Designing a minibinder against a bacterial phosphoesterase

The chemical problem at this site on a bacterial phosphoesterase is how to grip a surface made mostly of loops. Exposed backbone, charged groups and hydrophobic side chains lie close together, so a binder has to cover the greasy parts while compensating any polar group that it takes away from water.

The target sequence is: MRIGVISDTHIPARAKDIPGEILEAFKNVDMVVHAGDLEDLSVLDKLRASCPDVKAVRGNMDPAGSGGALPEKIVFKAGGFKFGVMHGYGAPNKLIEILTPVFKDDAVDVIIFGHSHAPFNEKKNGILFFNPGSATDKVFSPYNSYGIIEINDKIDARIVKI

The starting design is a helical minibinder of 87 residues: SIEAEVPRFLRRHVRDDAAVLAYIHRHQDDPDAIEAIVWDLYGVGSVEVYRELLAIARRLARENPDLGGDPESDLYRAIVLLERALQ

All structures and effects described here come from computational prediction, and none is measured. Each candidate is made from the best design so far, called the parent, and compared with it. Changes are always in the binder.

Candidate 1. The A36H variant is predicted to bind the target far worse than the parent. A36, on helix 3, only grazes the target's G90 and A91, and with histidine there the complex cannot be modelled with confidence. There are thus no new contacts to inspect, but a reasonable inference is that the ring is too bulky so close to the target backbone. Alanine stays.

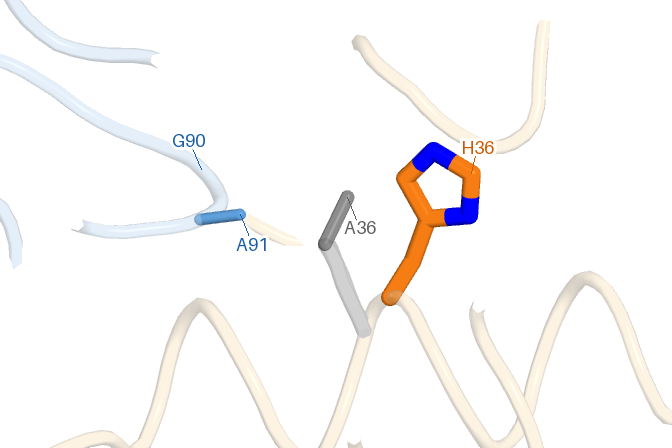
A36H beside target G90 and A91, with the old side chain in gray, the new one in orange and target residues in blue. Dashes in these pictures mark polar contacts in a single prediction; the text goes by what most predictions agree on, which may be fewer bonds.

Candidate 2. With D74Q, the modelled affinity is lower than the parent's. D74, on helix 6, rests against target A91 and N93 and hydrogen bonds to the backbone and side chain of N93. Glutamine keeps the packing and the side-chain bond but misses the backbone. The binder also shifts, bringing its V14 onto target M61 while breaking the salt bridge from its D32 to target K94. The longer, neutral side chain seems a poorer fit, and the change is dropped.

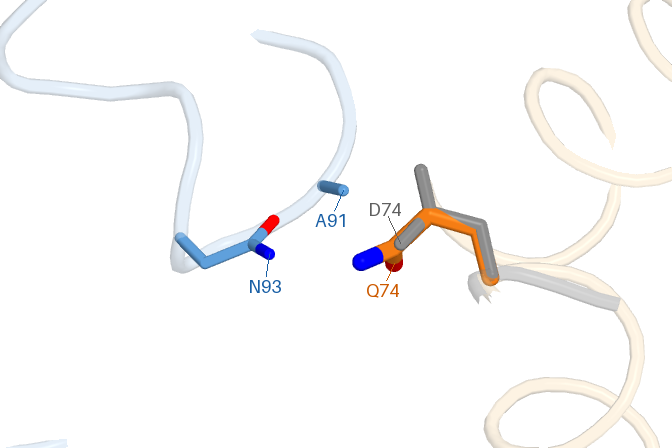
D74Q near target A91 and N93, with the old binder laid onto the new pose.

Candidate 3. Under D74N, interaction with the target is expected to be disfavoured. Asparagine is nearly the same shape as aspartate, yet it loses the hydrogen bonds to target N93 and only brushes that loop, and the pose shifts again. This suggests that the carboxylate itself matters, since an amide removes the charge and replaces an acceptor oxygen with a donor. The parent stands.

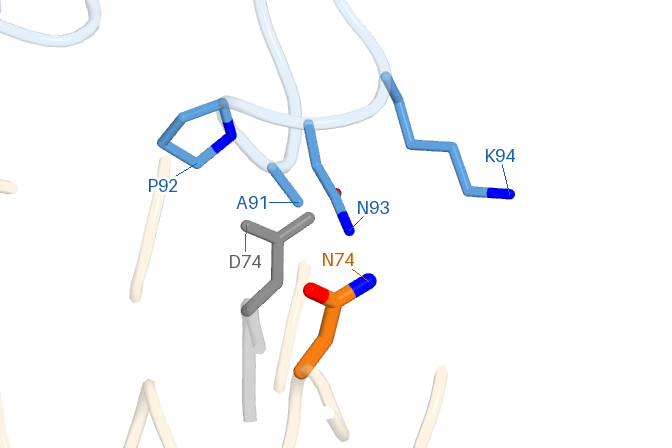
D74N with target A91, P92, N93 and K94.

Candidate 4. E35A outperforms the parent in the prediction. Both glutamate and alanine at this helix 3 position make only glancing contact with target A91. Elsewhere, binder R77 settles on target F140 and binder R84 pairs with target D137, though it also nears the like-charged R14. Helix 1 gives up some contact with target Y89 and K94. Removing an acid with no partner on the target may lower the cost of shedding water, but the local contacts do not establish this. E35A is carried forward.

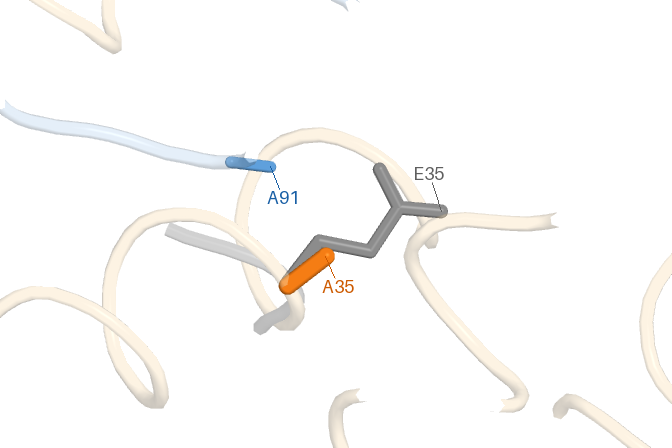
E35A next to target A91.

Candidate 5. The E72T variant is predicted to bind about as well as the parent. The binder's E72 lies in a loop and hydrogen bonds to target N93 through its own backbone. Threonine does the same, which probably explains why the swap makes little difference. The parent keeps its glutamate.

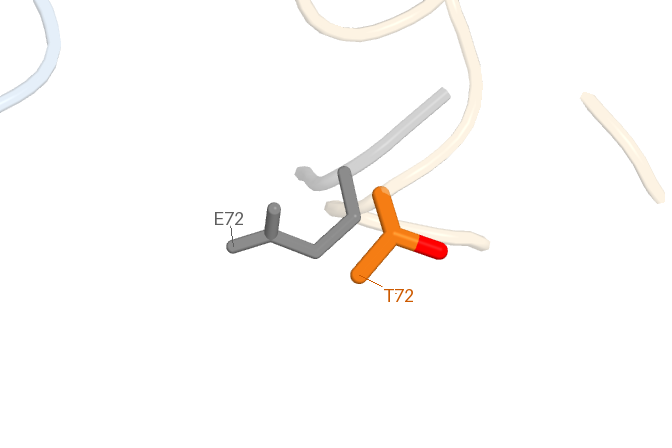
E72T, with no target residue close enough to be drawn.

Candidate 6. For R84G, computed affinity falls below the parent's. R84, on helix 6, lies against target R14 and V139 and forms a salt bridge with D137, whereas glycine makes no lasting contact. Those interactions apparently outweigh any repulsion from R14, and glycine may also loosen the helix. The change is set aside.

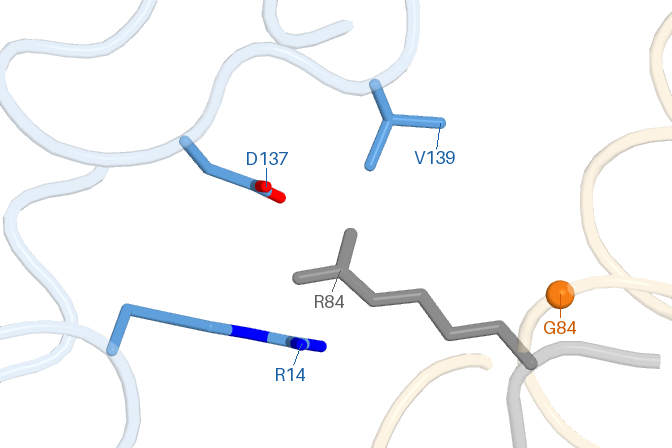
R84G with target R14, D137 and V139.

Candidate 7. A4E is expected to disfavour the interaction strongly. In this parent A4, on helix 1, just brushes target Y89, and so does glutamate. Farther away, binder R77 and V80 lose their packing on target F140, while binder Y42 gains contact with target H117. An unpaired charge beside the Y89 ring may be costly, though the local contacts do not explain so large a loss. A4 is retained.

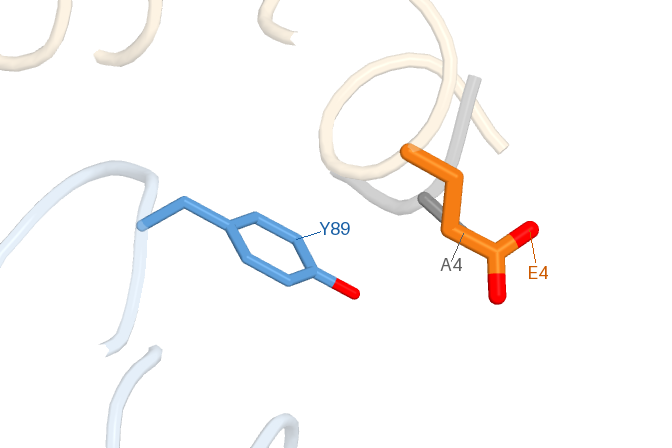
A4E beside target Y89.

Candidate 8. P7F comes out ahead of the parent in predicted binding. Proline at this helix 1 position already packs against target Y89, and phenylalanine keeps the same partner. The likely advantage is a broader hydrophobic face against the tyrosine ring, perhaps helped by a more regular helix once proline is gone. P7F joins E35A in the parent.

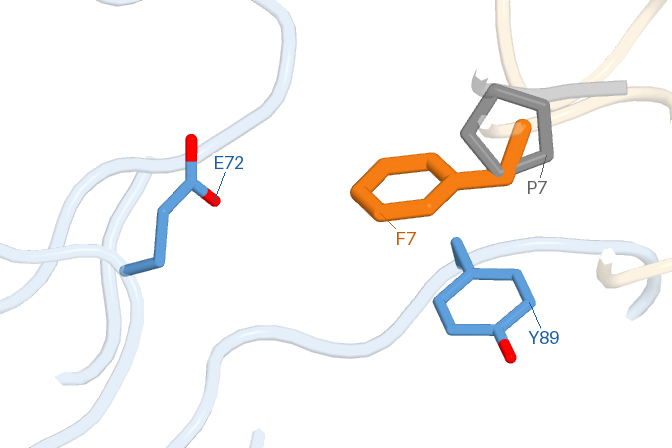
P7F with the target's E72 and Y89.

Candidate 9. The W39Q variant binds far worse, according to the prediction. From helix 3, W39 spans target A91, P92, H115, S116 and F140. Glutamine touches G90, P92 and H115 and hydrogen bonds to the H115 backbone, but it no longer reaches F140, and binder R77 and V80 also come off that ring. New polar bonds seem unable to replace an aromatic side chain in this partly nonpolar spot. The parent is unchanged.

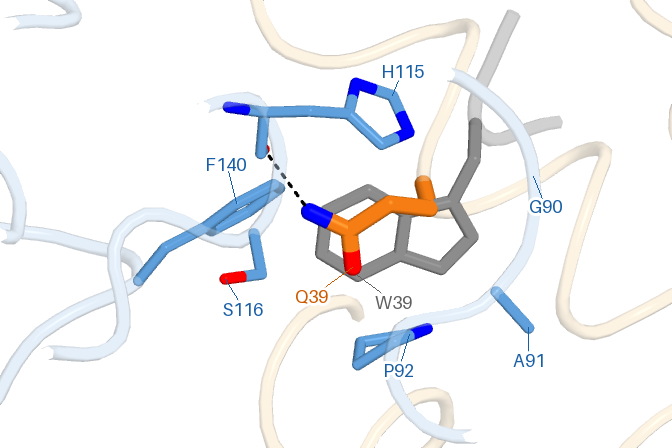
W39Q among target G90, A91, P92, H115, S116 and F140.

Candidate 10. With D74G, affinity is modelled as lower than the parent's. Glycine merely skims target A91 and N93, without aspartate's hydrogen bonds. Binder E72 and R77 lose their own bonds to N93 too, suggesting that D74 organises a small polar network around that target residue. Aspartate is kept.

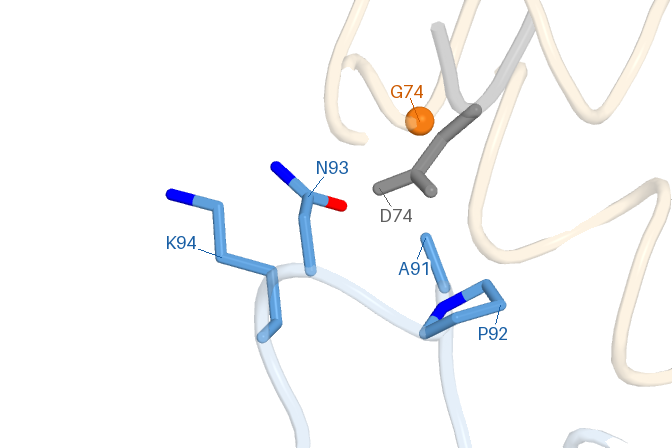
D74G alongside target A91, P92, N93 and K94.

Candidate 11. Under W39F, the predicted interaction is favoured. Phenylalanine holds on to target A91 and P92 but gives up tryptophan's contacts with H115, S116 and F140. Binder R77 and V80 leave F140, while binder Y42 now packs against target H117 and F140 and hydrogen bonds to D137. Read alongside W39Q, this suggests that a smaller ring preserves the useful hydrophobic packing and lets Y42 seat more fully. W39F becomes part of the parent.

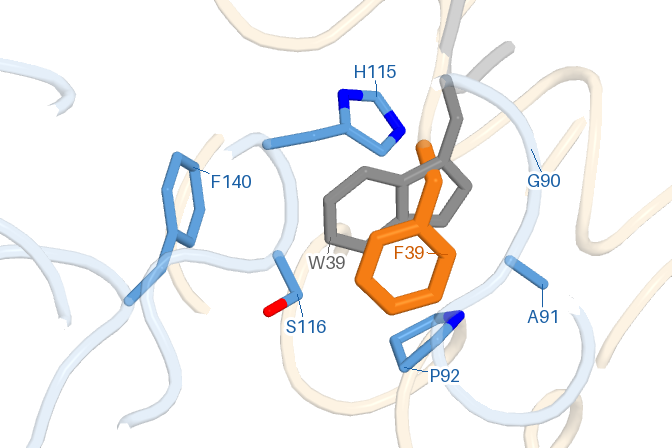
W39F among target G90, A91, P92, H115, S116 and F140.

Candidate 12. R84H roughly matches the parent in computed binding. In this parent, R84 rests on target V139 and hydrogen bonds to its backbone. Histidine keeps the packing and bonds to target D137 instead. Helix 6 gains contact with target V139 and F140 as binder Y42 loses F140, so the exchanges may cancel. Given the glycine result, reaching this loop seems to matter more than being arginine. R84 stays.

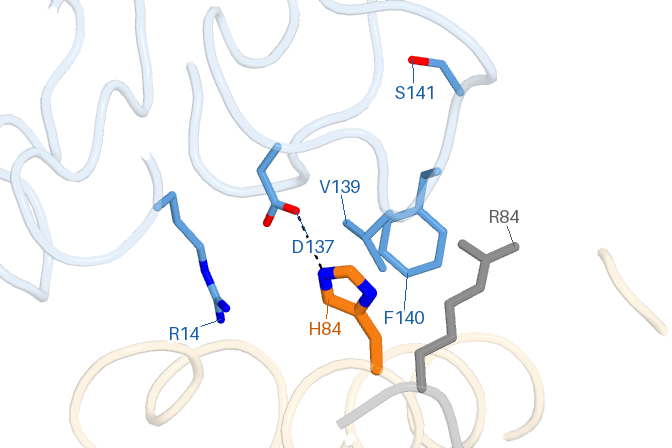
R84H with target R14, D137, V139, F140 and S141.

Candidate 13. The A36S variant is predicted to bind about equally well. Serine, like alanine, makes only light contact with target G90 and A91, and its hydroxyl finds no bonding partner on the target. Together with A36H, this points to a position that tolerates small side chains. The change is not adopted.

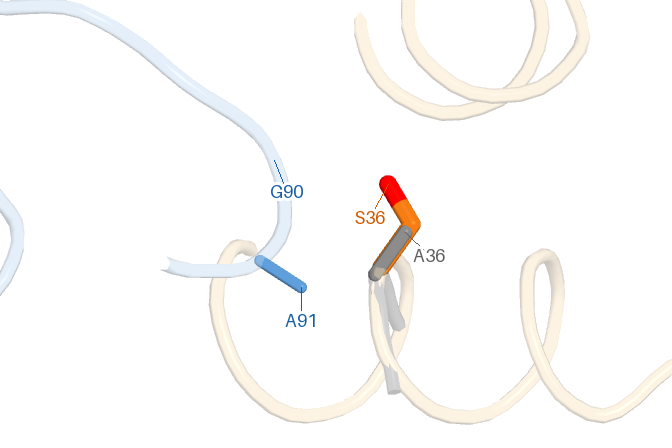
A36S beside target G90 and A91.

Candidate 14. For D74V, the expected affinity is far lower than the parent's. D74 here packs against target A91, P92 and N93 and hydrogen bonds to N93. Valine touches A91 and K94, and its side chain cannot hydrogen bond. The links from binder D32 to target K94 and from binder Y42 to target R14 also disappear. A branched hydrophobic group probably crowds the loop while leaving its polar groups unsatisfied. The parent stands.

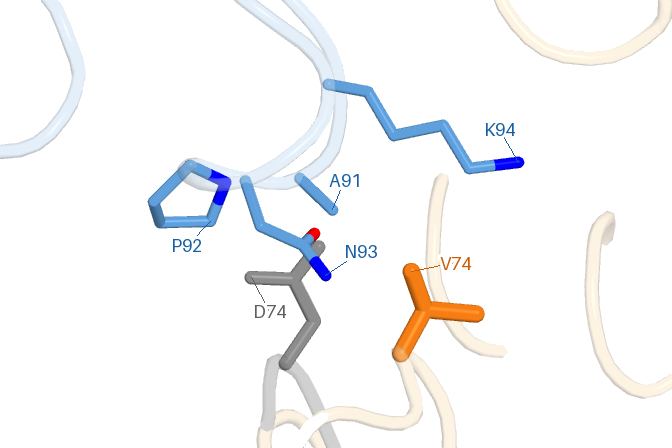
D74V near target A91, P92, N93 and K94.

Candidate 15. D74W strongly disfavours the modelled interaction. Tryptophan still covers target A91, P92 and N93 and even hydrogen bonds to N93, but it lacks aspartate's bond to the backbone. Binder D32, Y42 and E72 also lose their polar links to target K94, R14 and N93, respectively. Every replacement tried at position 74 loses the charge and that backbone bond, and bulk plausibly adds to the damage here. D74 remains.

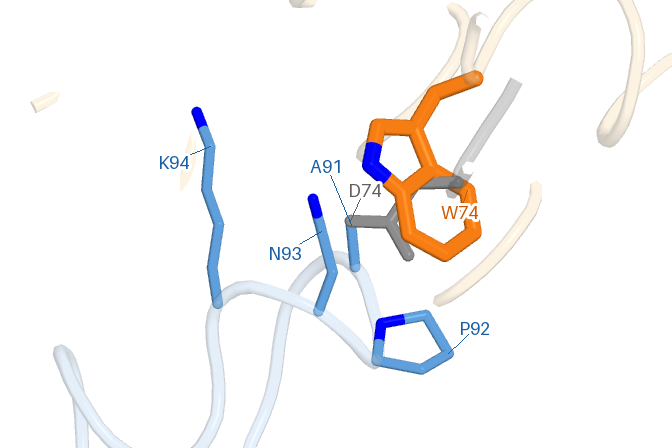
D74W with target A91, P92, N93 and K94.

Candidate 16. E3L underperforms the parent in predicted binding. E3, on helix 1, lies along target Y89, K94 and I98 and forms a salt bridge with K94. Leucine retains the packing on K94 and I98 but loses Y89 and the charge pair. Glutamate appears to suit this mixed patch because it offers both a short hydrocarbon stretch and an acidic tip. It is retained.

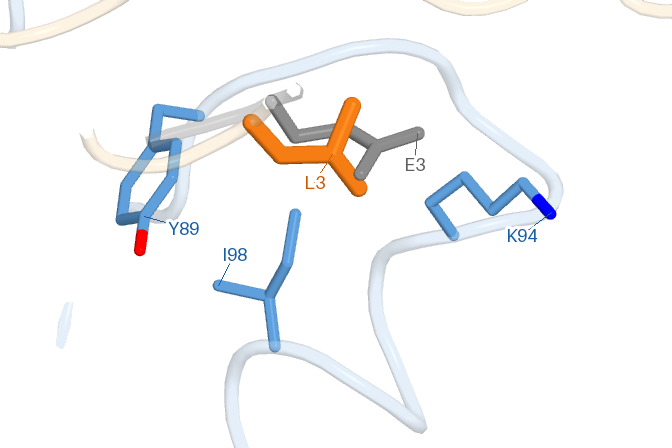
E3L against target Y89, K94 and I98.

Candidate 17. The Y42N variant is computed to bind far worse than the parent. Y42 reaches from a binder loop to pack against target H10, R14, H117 and F140, with hydrogen bonds to R14 and D137. Asparagine trades all this for a bond to the backbone of target H115, and binder R84 stops packing on target V139. The short amide presumably lacks both the ring surface and the reach that this pocket calls for. Tyrosine stays.

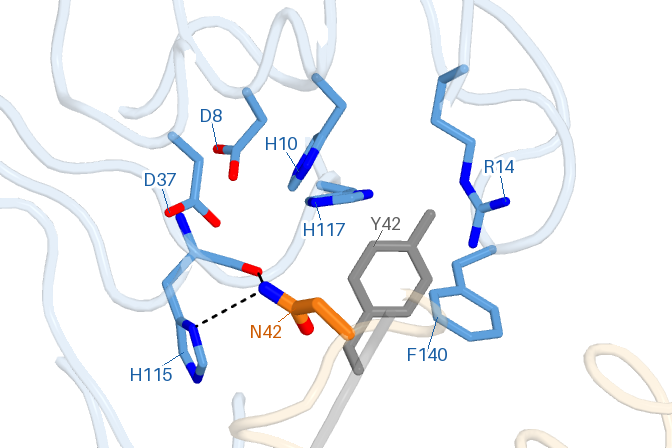
Y42N among target residues including H10, R14, H115, H117 and F140.

The best design overall is candidate 11, which carries P7F, E35A and W39F. It is predicted to bind far better than the starting design, and its interface is modelled with confidence.

Its sequence is: SIEAEVFRFLRRHVRDDAAVLAYIHRHQDDPDAIAAIVFDLYGVGSVEVYRELLAIARRLARENPDLGGDPESDLYRAIVLLERALQ

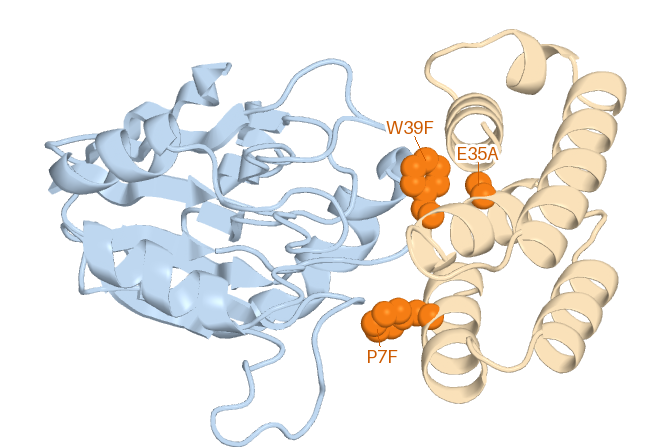
The whole final complex, with the target in pale blue, the binder in pale orange and the side chains that differ from the start as orange spheres.

For this target, the predictions favour well-sized aromatic rings supported by specific polar contacts. On the binder, that means phenylalanine at 7 against target Y89, phenylalanine at 39 against target A91 and P92, and tyrosine at 42 to pack among target H10, H117 and F140 while bonding to R14 and D137. They favour aspartate at 74 for the backbone and side chain of target N93, glutamate at 3 for target K94, and a side chain at 84, such as arginine or histidine, that reaches the loop around target V139.

Around these anchors, the predictions prefer alanine to glutamate at binder positions 4 and 35, and a small residue at 36. The things to avoid are a bulky ring at 36, an amide in place of the ring at 39 or 42, glycine at 84, and replacing D74, even with something as similar as asparagine.